Biochemist: The target is an AsnC family protein from Salipiger: MTTCVFVQIRCTPGTTYKVAEDIALKEIHSELYSTSGEWDLLVKLYIPDDADIGHYINENLADVKHIERTLTTLTFKAF

The starting antibody Fv, numbered sequentially along each chain, is: VH: EVQLLESGGGLVQPGGSLRLSCAASGFSFGANPMSWVRQAPGKGLEWVSAIVWFTGTSYYADSVKGRFTISRDNSKNTLYLQMNSLRAEDTAVYYCAKKVQGRRYWGQGTLVTVSS VL: DIQMTQSPSSLSASVGDRVTITCRASQSIKSRLNWYQQKPGKAPKLLIYAAKSLSSGVPSRFSGSGSGTDFTLTISSLQPEDFATYYCQQGYDPENRTFGQGTKVEIK

The two are predicted to dock like this:
Amino acid sequence: MTTCVFVQIRCTPGTTYKVAEDIALKEIHSELYSTSGEWDLLVKLYIPDDADIGHYINENLADVKHIERTLTTLTFKAF
Amino acid sequence: EVQLLESGGGLVQPGGSLRLSCAASGFSFGANPMSWVRQAPGKGLEWVSAIVWFTGTSYYADSVKGRFTISRDNSKNTLYLQMNSLRAEDTAVYYCAKKVQGRRYWGQGTLVTVSS
Amino acid sequence: DIQMTQSPSSLSASVGDRVTITCRASQSIKSRLNWYQQKPGKAPKLLIYAAKSLSSGVPSRFSGSGSGTDFTLTISSLQPEDFATYYCQQGYDPENRTFGQGTKVEIK
């Protein structure tokens, strides 16, 4: 079983496409979007229920340069 | 529905050139890279090349670097692999592939035979 | 190059058996490991990505585990349609995304 998780990413100005490229090459995501407003990217992940969600995200994103901050949103139920 | 269709395979002499095409439909060209994977007859899978569609950044296996060029044409939704200086060891079925929304799609493959 | 070594190279099992295939990387690839299934005459099918994430439409009897250098694909209850060759692939090095040599699973 897996848990759907969204990660919003704020990138250093001018770097959004490079950050998106680095995430895309990892192929860990279900969906990846550029977004308007406070955040630059939105990542949809399916994480195995037996994984530590925080560690899973950090293990996969920690080496991506130019990320200023992230916001992780857990989901409980899809309608 | 996502569909990938390779073409351009054939028989070519060593030292020759061939261009493979992968016509794509059923998705917007998104974040996931497109790639070429080959399989020699009776052998395992070998990754060949990949391109990040939105930046054009390209990557190559050492065995093909300098001889093969991956590219794309956005207006035709088509991925290409230009293969130069072909060698007998390049003989394989060539697949194009892309992951879309958690599922990886493949073409049917196109056979390249490099032989005198 | 990051070498990917699969074990065993082949195995035979009965329907309903639990099957385990291992893949070892020559250096840490963190969790950047994919598992593929390939049936004769067909293109490969992605089963598992990011070591543990099930690809869309793949039955839940398939699972992946591991990180770093040692990885496992498990089929909890082998079905007749699971006769195939299985490949691991590292996606850590964007310049060379090497595959393992494959494991052929035969149904007794």
């Amino acid at each position: 079983m897996t848990t759907c998780v969204f990660v919003q990413i704020r990138c250093t100005p001018g770097t959004t496409y490079k950050v998106a490229e680095d995430i895309a090459l990892k192929e860990i995501h279900s969906e990846l979007y550029s977004t308007s407003g406070e955040w630059d990217l939105l990542v949809k992940l399916y994480i195995p229920d037996d994984a530590d969600i925080g560690h899973y995200i950090n293990e996969n994103l920690a080496d991506v340069k130019h990320i200023e901050r992230t916001l992780t949103t857990l989901t409980f139920k899809a309608f | 529905e996502v569909q990938l269709l390779e073409s351009g395979g054939g028989l070519v002499q060593p030292g020759g050139s061939l261009r493979l095409s992968c016509a794509a439909s059923g998705f917007s060209f998104g974040a996931n890279p497109m790639s070429w994977v080959r399989q020699a007859p009776g052998k395992g899978l070998e990754w060949v090349s990949a391109i990040v569609w939105f930046t054009g950044t390209s990557y190559y296996a050492d065995s093909v670097k300098g001889r093969f060029t991956i590219s794309r044409d956005n207006s035709k939704n088509t991925l290409y692999l230009q293969m130069n200086s072909l060698r007998a060891e390049d003989t394989a079925v060539y697949y194009c592939a892309k992951k879309v929304q958690g599922r990886r799609y493949w073409g049917q493959g196109t056979l390249v035979t490099v032989s005198s | 190059d990051i070498q990917m070594t699969q074990s065993p190279s082949s195995l035979s099992a009965s329907v309903g058996d639990r099957v385990t295939i291992t893949c070892r990387a020559s250096q840490s690839i963190k969790s950047r490991l994919n598992w593929y299934q390939q049936k004769p005459g067909k293109a490969p099918k992605l089963l598992i990505y990011a070591a543990k994430s099930l690809s869309s439409g793949v039955p839940s009897r398939f699972s992946g585990s591991g990180s770093g250098t040692d990885f496992t694909l498990t089929i909890s209850s082998l079905q007749p349609e699971d006769f195939a060759t299985y490949y691991c692939q590292q996606g850590y090095d964007p310049e060379n995304r090497t595959f393992g040599q494959g494991t052929k699973v035969e149904i007794k």

All structures and outcomes here are model predictions, not experimental measurements.

The first trial is heavy-chain p.Lys99Arg. What happens?

Structural biologist: Lys99, in CDR-H3, hydrogen-bonds to the backbone of target Glu27. The mutation is predicted to be neutral and is not kept. Arginine retains that bond, rests against Glu27 and reaches the backbone of target His29, but these additions bring no evident gain.

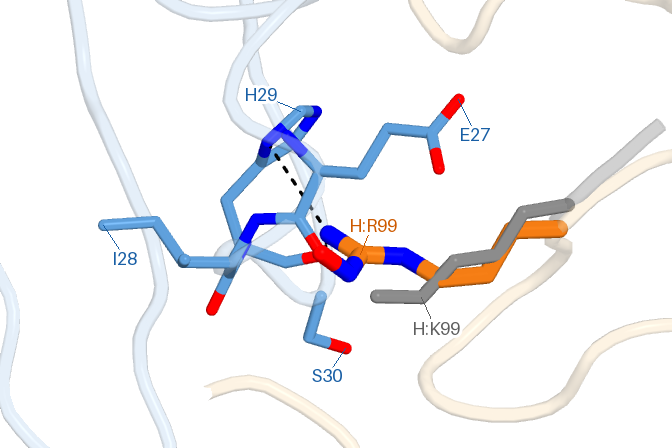
Heavy-chain p.Lys99Arg near target Glu27 and His29, with the old side chain gray, the new one orange and target residues blue. Each close-up shows one of several predicted models, with close polar atoms joined by dashes; the description keeps to bonds found in a majority of the models.

Biochemist: What about light-chain p.Ser31Lys?

Structural biologist: Ser31, in CDR-L1, hydrogen-bonds to Glu59 on a target helix. Predicted binding is unchanged, so the starting design stays. Lysine finds no lasting partner despite the nearby acid, which suggests that the serine's bond is dispensable.

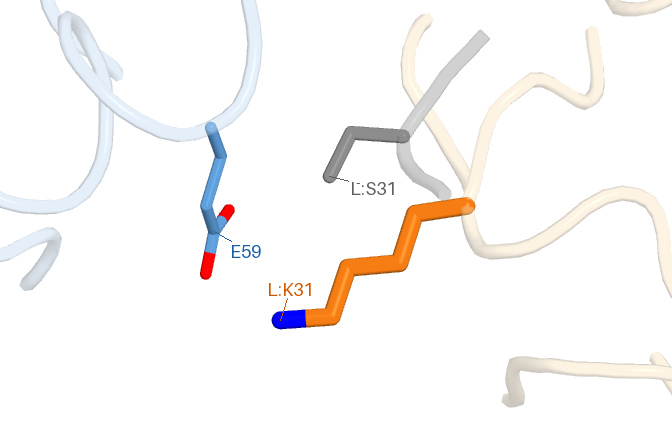
Light-chain p.Ser31Lys beside target Glu59.

Biochemist: How does heavy-chain p.Gln101Asn fare with light-chain p.Ser31Leu and p.Lys52Leu?

Structural biologist: Heavy-chain Gln101 grazes target Ser30 and Glu31. Light-chain Ser31 bonds to target Glu59, and Lys52, in CDR-L2, lies against target Pro48. The combination is predicted to be beneficial and becomes the best design so far.

Heavy-chain Asn101 makes no stable contact. Light-chain Leu31 covers target Tyr56 and Glu59, while Leu52 only brushes the surface. Light-chain Lys30 and Ala50 also gain contact with target Glu59 and Tyr56, respectively. Nonpolar packing along this helix may explain the gain, though no mutation is isolated.

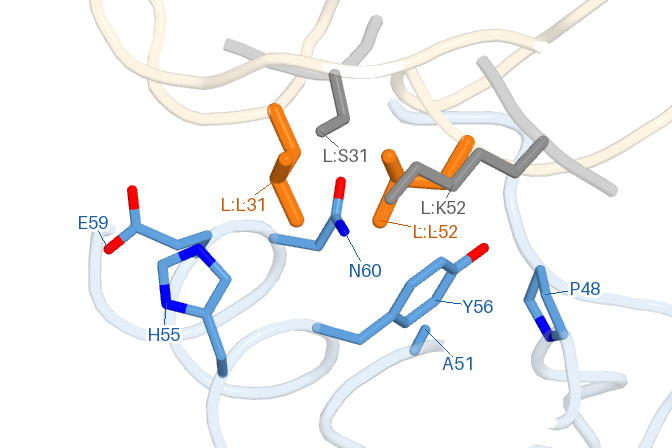
Light-chain p.Ser31Leu and p.Lys52Leu near target Pro48, Tyr56 and Glu59.

Biochemist: On that design, what do light-chain p.Arg32Tyr and p.Tyr92Gln do?

Structural biologist: Arg32 lies against target Lys26 and bonds to its backbone, bringing two positive charges close. Light-chain Tyr92, in CDR-L3, skims target Asp63. This variant is less likely to bind, by the model, and is dropped.

The new tyrosine contacts target Lys26, Ile28 and Asn60, bonding to the last one's backbone. The glutamine hydrogen-bonds to target Asp63, which also forms a salt bridge with light-chain Lys30. However, heavy-chain Pro33 loses target Leu25, and light-chain Ala50 loses target Tyr56. The added polar contacts may not repay that lost packing.

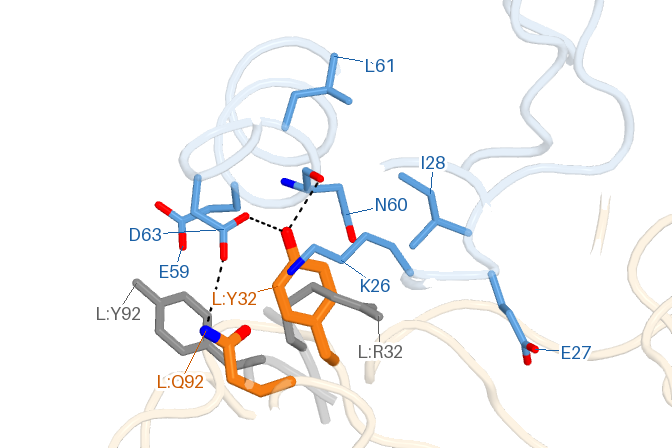
Light-chain p.Arg32Tyr and p.Tyr92Gln near target Lys26, Asn60 and Asp63.

Biochemist: And light-chain p.Lys30Tyr with p.Tyr92Leu?

Structural biologist: Lys30 rests on target Glu59, while Tyr92 scarcely reaches target Asp63. Predicted binding is improved, and both mutations are carried forward. The new Tyr30 spans target Glu59 and Ala62, and the leucine settles against target Asp63. A closer fit around the helix end is a plausible reason, with either or both contributing.

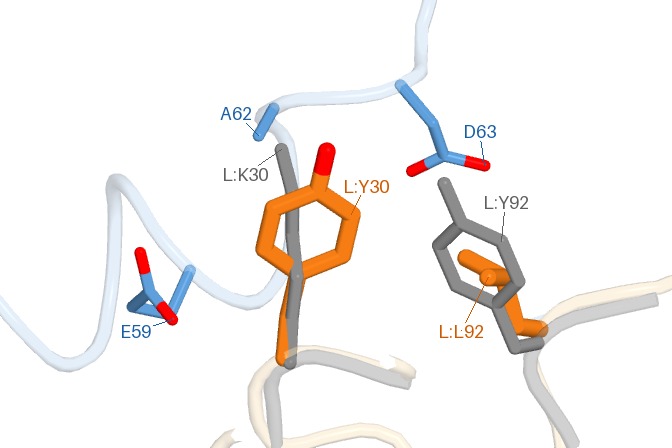
Light-chain p.Lys30Tyr and p.Tyr92Leu near target Glu59, Ala62 and Asp63.

Biochemist: What follows from heavy-chain p.Pro33Glu with light-chain p.Arg97Trp?

Structural biologist: Pro33, in CDR-H1, sits against target Leu25 and Glu27. Light-chain Arg97 touches that same leucine and bonds to its backbone. The pair is predicted to destabilize the complex greatly and is discarded. The model cannot place the antibody reliably, so new contacts are unknown. An acid near target Glu27 could be repelled, and tryptophan may not fit where arginine does.

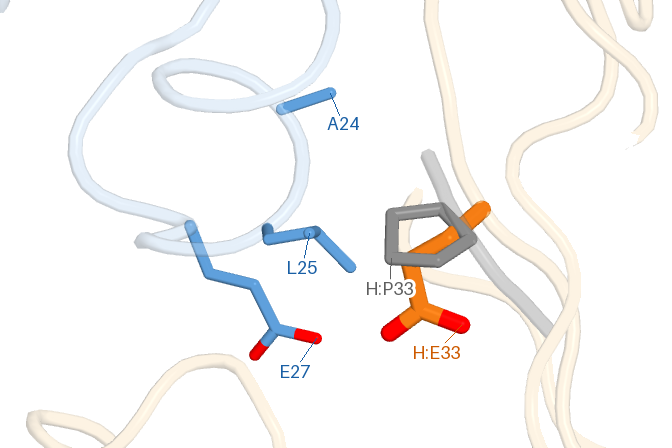
Heavy-chain p.Pro33Glu near target Ala24, Leu25 and Glu27.

Biochemist: What about heavy-chain p.Arg104Gly alone?

Structural biologist: Arg104, in CDR-H3, forms a salt bridge with target Glu27. The mutation is computed to be unfavorable, so arginine stays. Glycine offers no persistent contact, and hydrogen bonds also vanish between heavy-chain Tyr59 and target Glu21, and between light-chain Arg32 and target Asn60. The positive charge probably helps anchor the interface.

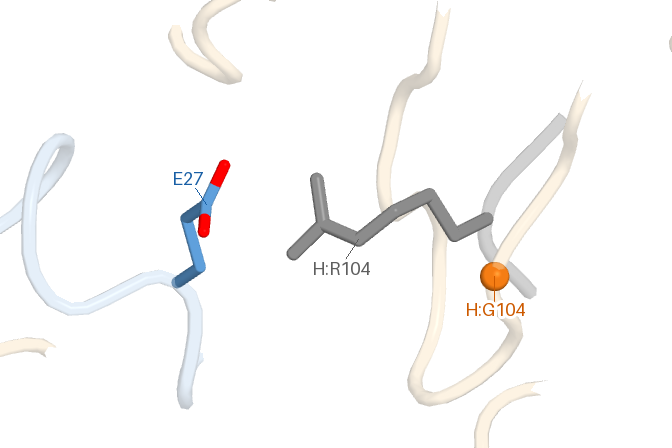
Heavy-chain p.Arg104Gly beside target Glu27.

Biochemist: How does the trial of heavy-chain p.Thr55Ser and light-chain p.Leu31Met turn out?

Structural biologist: Thr55, in CDR-H2, hydrogen-bonds to target Glu21, and Leu31 lies over target Tyr56 and Glu59. Predicted binding is reduced, and neither mutation is kept. Both replacements preserve those contacts, so the local picture does not explain it. Elsewhere, heavy-chain Phe54 loses target Ala24, and the same heavy-chain Tyr59 and light-chain Arg32 bonds disappear, perhaps reflecting a small shift in fit.

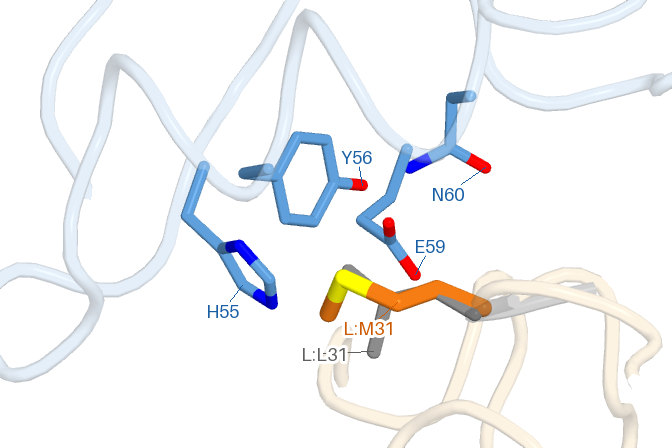
Light-chain p.Leu31Met near target Tyr56 and Glu59.

Biochemist: And heavy-chain p.Pro33Phe with p.Thr55His?

Structural biologist: The proline contacts target Leu25 and Glu27, and the threonine bonds to target Glu21. By the model, this variant is far less likely to bind, and it is set aside. No trustworthy arrangement of the complex emerges. Both replacements are larger and may crowd the target helix, but their effects cannot be separated.

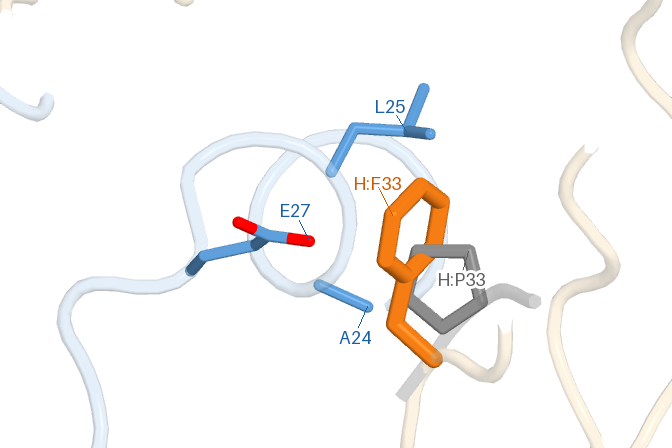
Heavy-chain p.Pro33Phe near target Ala24, Leu25 and Glu27.

Biochemist: What does light-chain p.Arg32Tyr do by itself?

Structural biologist: Here Arg32 touches and hydrogen-bonds to target Lys26 and Asn60, still close to the lysine's charge. The mutation is predicted to stabilize the complex and joins the best design so far.

Tyrosine fits against target Lys26, Ile28, Asn60 and Asp63 and bonds to the Asn60 backbone. The backbone of light-chain Leu92 gains a bond to target Lys26. Broader packing and relief of repulsion probably help. The earlier setback with this mutation may therefore reflect light-chain Gln92 or the different background.

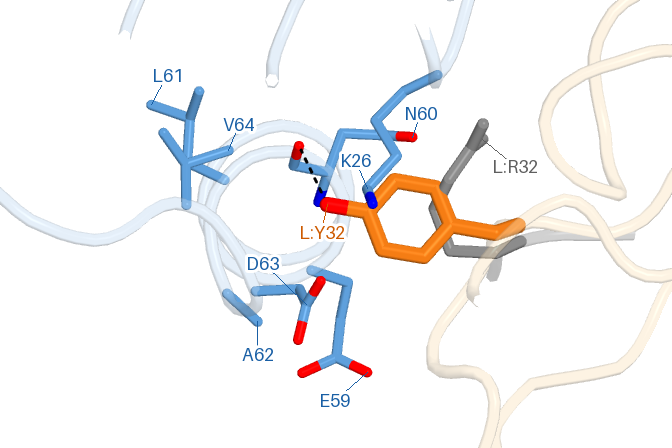
Light-chain p.Arg32Tyr near target Lys26, Asn60 and Asp63.

Biochemist: What about heavy-chain p.Phe54Lys with light-chain p.Tyr32Lys?

Structural biologist: Phe54 lies across target Ala20, Glu21 and Ala24, and Tyr32 has the contacts just described. The pair is predicted to be strongly deleterious and is not retained.

Heavy-chain Lys54 has no stable partner. Light-chain Lys32 still touches target Lys26 and Ile28 and forms a salt bridge with target Asp63, but the light-chain Leu92 backbone bond is lost. Removing both aromatic rings seems to cost more than the new charge pair supplies.

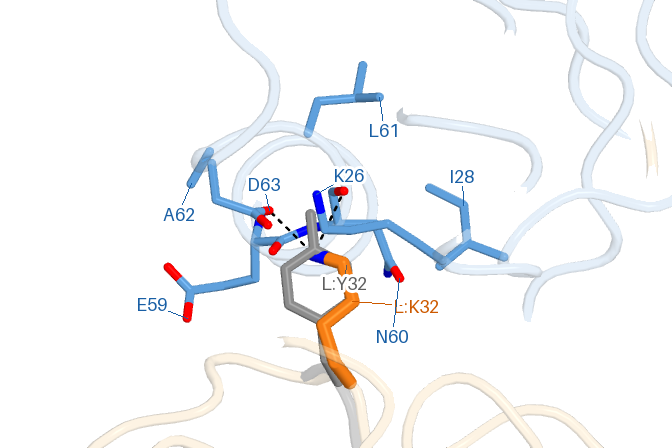
Light-chain p.Tyr32Lys near target Lys26, Ile28 and Asp63.

Biochemist: How do light-chain p.Ser53Thr and p.Gly91Leu fare?

Structural biologist: Ser53 hydrogen-bonds to target Tyr56, while Gly91 has only glancing contact with target Leu25 and Lys26. Together they are computed to be favorable, and both are kept.

Threonine preserves the bond, leans on target Tyr46 and bonds to its backbone. Leucine reaches target Lys26 and Glu27, plausibly filling space that glycine leaves empty. Contacts also shift in both antibody chains, so neither mutation earns sole credit.

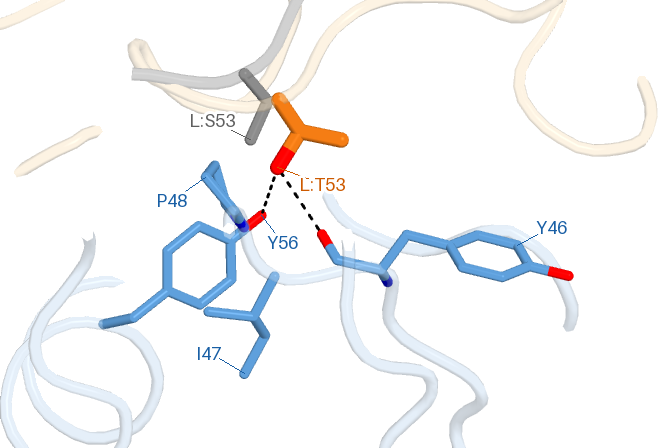
Light-chain p.Ser53Thr near target Tyr46 and Tyr56.

Biochemist: And heavy-chain p.Pro33Ala with p.Asn101Gly?

Structural biologist: Pro33 now rests on target Ala24 and Leu25, and Asn101 just brushes target Ser30 and Glu31. Predicted binding is essentially unchanged, leaving the best design so far in place. Alanine keeps the contact with target Leu25, and glycine remains peripheral. Despite a few lost contacts, a small side chain appears acceptable at heavy-chain position 33.

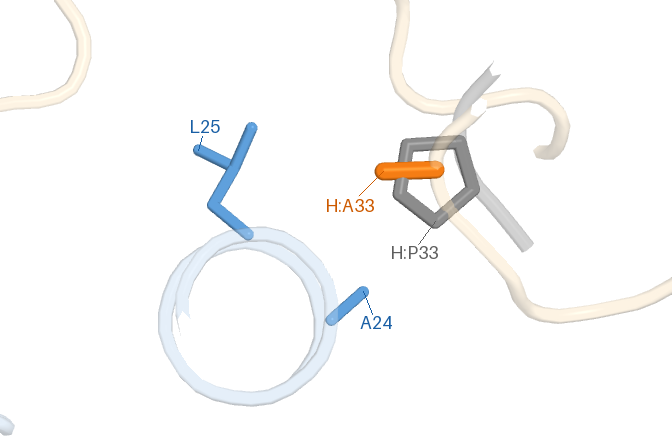
Heavy-chain p.Pro33Ala near target Ala24 and Leu25.

Biochemist: What happens with light-chain p.Leu91Asp and p.Arg97Lys?

Structural biologist: Leu91 contacts target Lys26 and Glu27. Light-chain Arg97 bonds to the backbone of target Leu25 and pairs with the charge of target Glu27. Predicted binding is sharply reduced, so both mutations are dropped.

Aspartate hardly reaches the target, and lysine keeps the backbone bond without the salt bridge. Heavy-chain Asn32 and Thr55 lose hydrogen bonds too. Placing an acid near target Glu27 while removing packing and a charge partner is a likely cause.

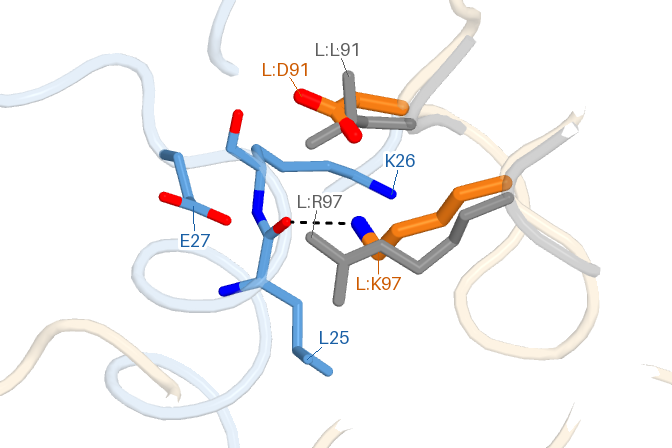
Light-chain p.Leu91Asp and p.Arg97Lys near target Leu25, Lys26 and Glu27.

Biochemist: What about heavy-chain p.Lys99Arg with p.Arg104Lys?

Structural biologist: Lys99 now bonds to the backbones of target Glu27 and His29, and Arg104 forms its salt bridge with that glutamate. The variant is more likely to bind, by the model, and becomes the best design so far.

The new lysine preserves the bridge. The arginine keeps both backbone bonds, presses against target Glu27 and adds a bond to target His29. That may suit this loop better, but p.Lys99Arg alone is neutral in the starting design, so its partner or the changed background probably matters.

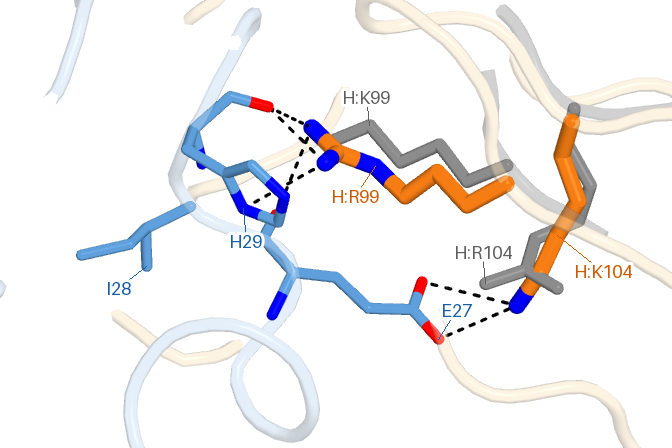
Heavy-chain p.Lys99Arg and p.Arg104Lys near target Glu27 and His29.

Biochemist: And light-chain p.Leu52Tyr?

Structural biologist: Leu52 sits against target Pro48 and Tyr56. The mutation is predicted to be deleterious, and leucine stays. Tyrosine touches the same residues, but light-chain Ala50 trades packing on target Tyr56 for a backbone hydrogen bond. Light-chain Tyr30 and Leu31 lose contact with target Glu59 and Asn60, respectively. The larger ring may nudge its neighbors off the helix.

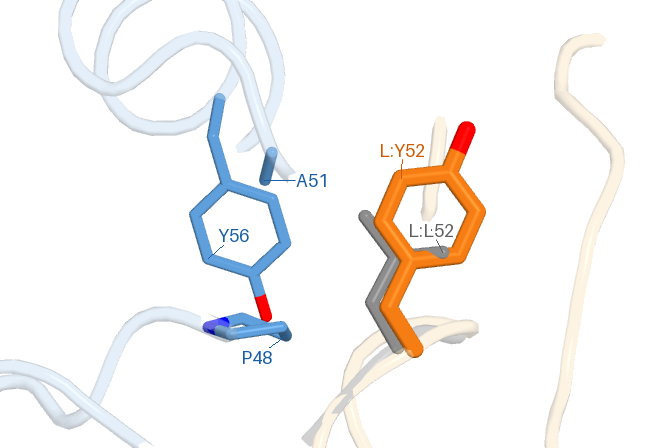
Light-chain p.Leu52Tyr near target Pro48, Ala51 and Tyr56.

Biochemist: Which design is best overall?

Structural biologist: It carries heavy-chain p.Lys99Arg, p.Gln101Asn and p.Arg104Lys, with light-chain p.Lys30Tyr, p.Ser31Leu, p.Arg32Tyr, p.Lys52Leu, p.Ser53Thr, p.Gly91Leu and p.Tyr92Leu. Predicted binding is greatly improved over the start, and the interface is modelled with confidence.

Its sequence is: VH: EVQLLESGGGLVQPGGSLRLSCAASGFSFGANPMSWVRQAPGKGLEWVSAIVWFTGTSYYADSVKGRFTISRDNSKNTLYLQMNSLRAEDTAVYYCAKRVNGRKYWGQGTLVTVSS VL: DIQMTQSPSSLSASVGDRVTITCRASQSIYLYLNWYQQKPGKAPKLLIYAALTLSSGVPSRFSGSGSGTDFTLTISSLQPEDFATYYCQQLLDPENRTFGQGTKVEIK

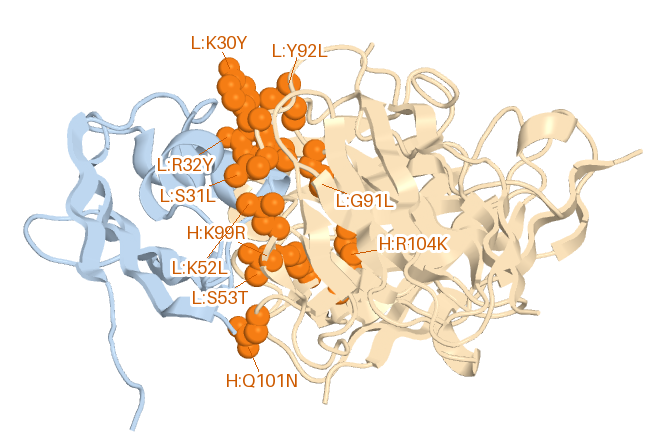
The whole final complex, with the target pale blue, the binder pale orange and side chains that differ from the start as orange spheres.

Biochemist: What does this target want from a binder?

Structural biologist: The predictions favor positive side chains around target Glu27, with salt bridges from heavy-chain Lys104 and light-chain Arg97, and heavy-chain Arg99 gripping the loop backbone. Along the target helix bearing Glu21 and Leu25, they favor a small residue at heavy-chain position 33, nonpolar heavy-chain Val52 and Phe54, and hydroxyl groups from heavy-chain Thr55, Thr57 and Tyr59.

In the light chain, they favor uncharged packing: tyrosines at 30 and 32 and leucines at 31, 52 and 92 along target Tyr56 to Asp63, leucine at 91 against target Lys26 and Glu27, and threonine at 53 beside target Tyr46.

They argue against removing the charge at heavy-chain 104 or placing tyrosine at light-chain 52. Paired mutations also suggest avoiding acids near target Glu27, bulk at heavy-chain 33, and lysines in place of the aromatic rings at heavy-chain 54 and light-chain 32. An extra polar contact is no assurance of better predicted binding when packing is lost elsewhere.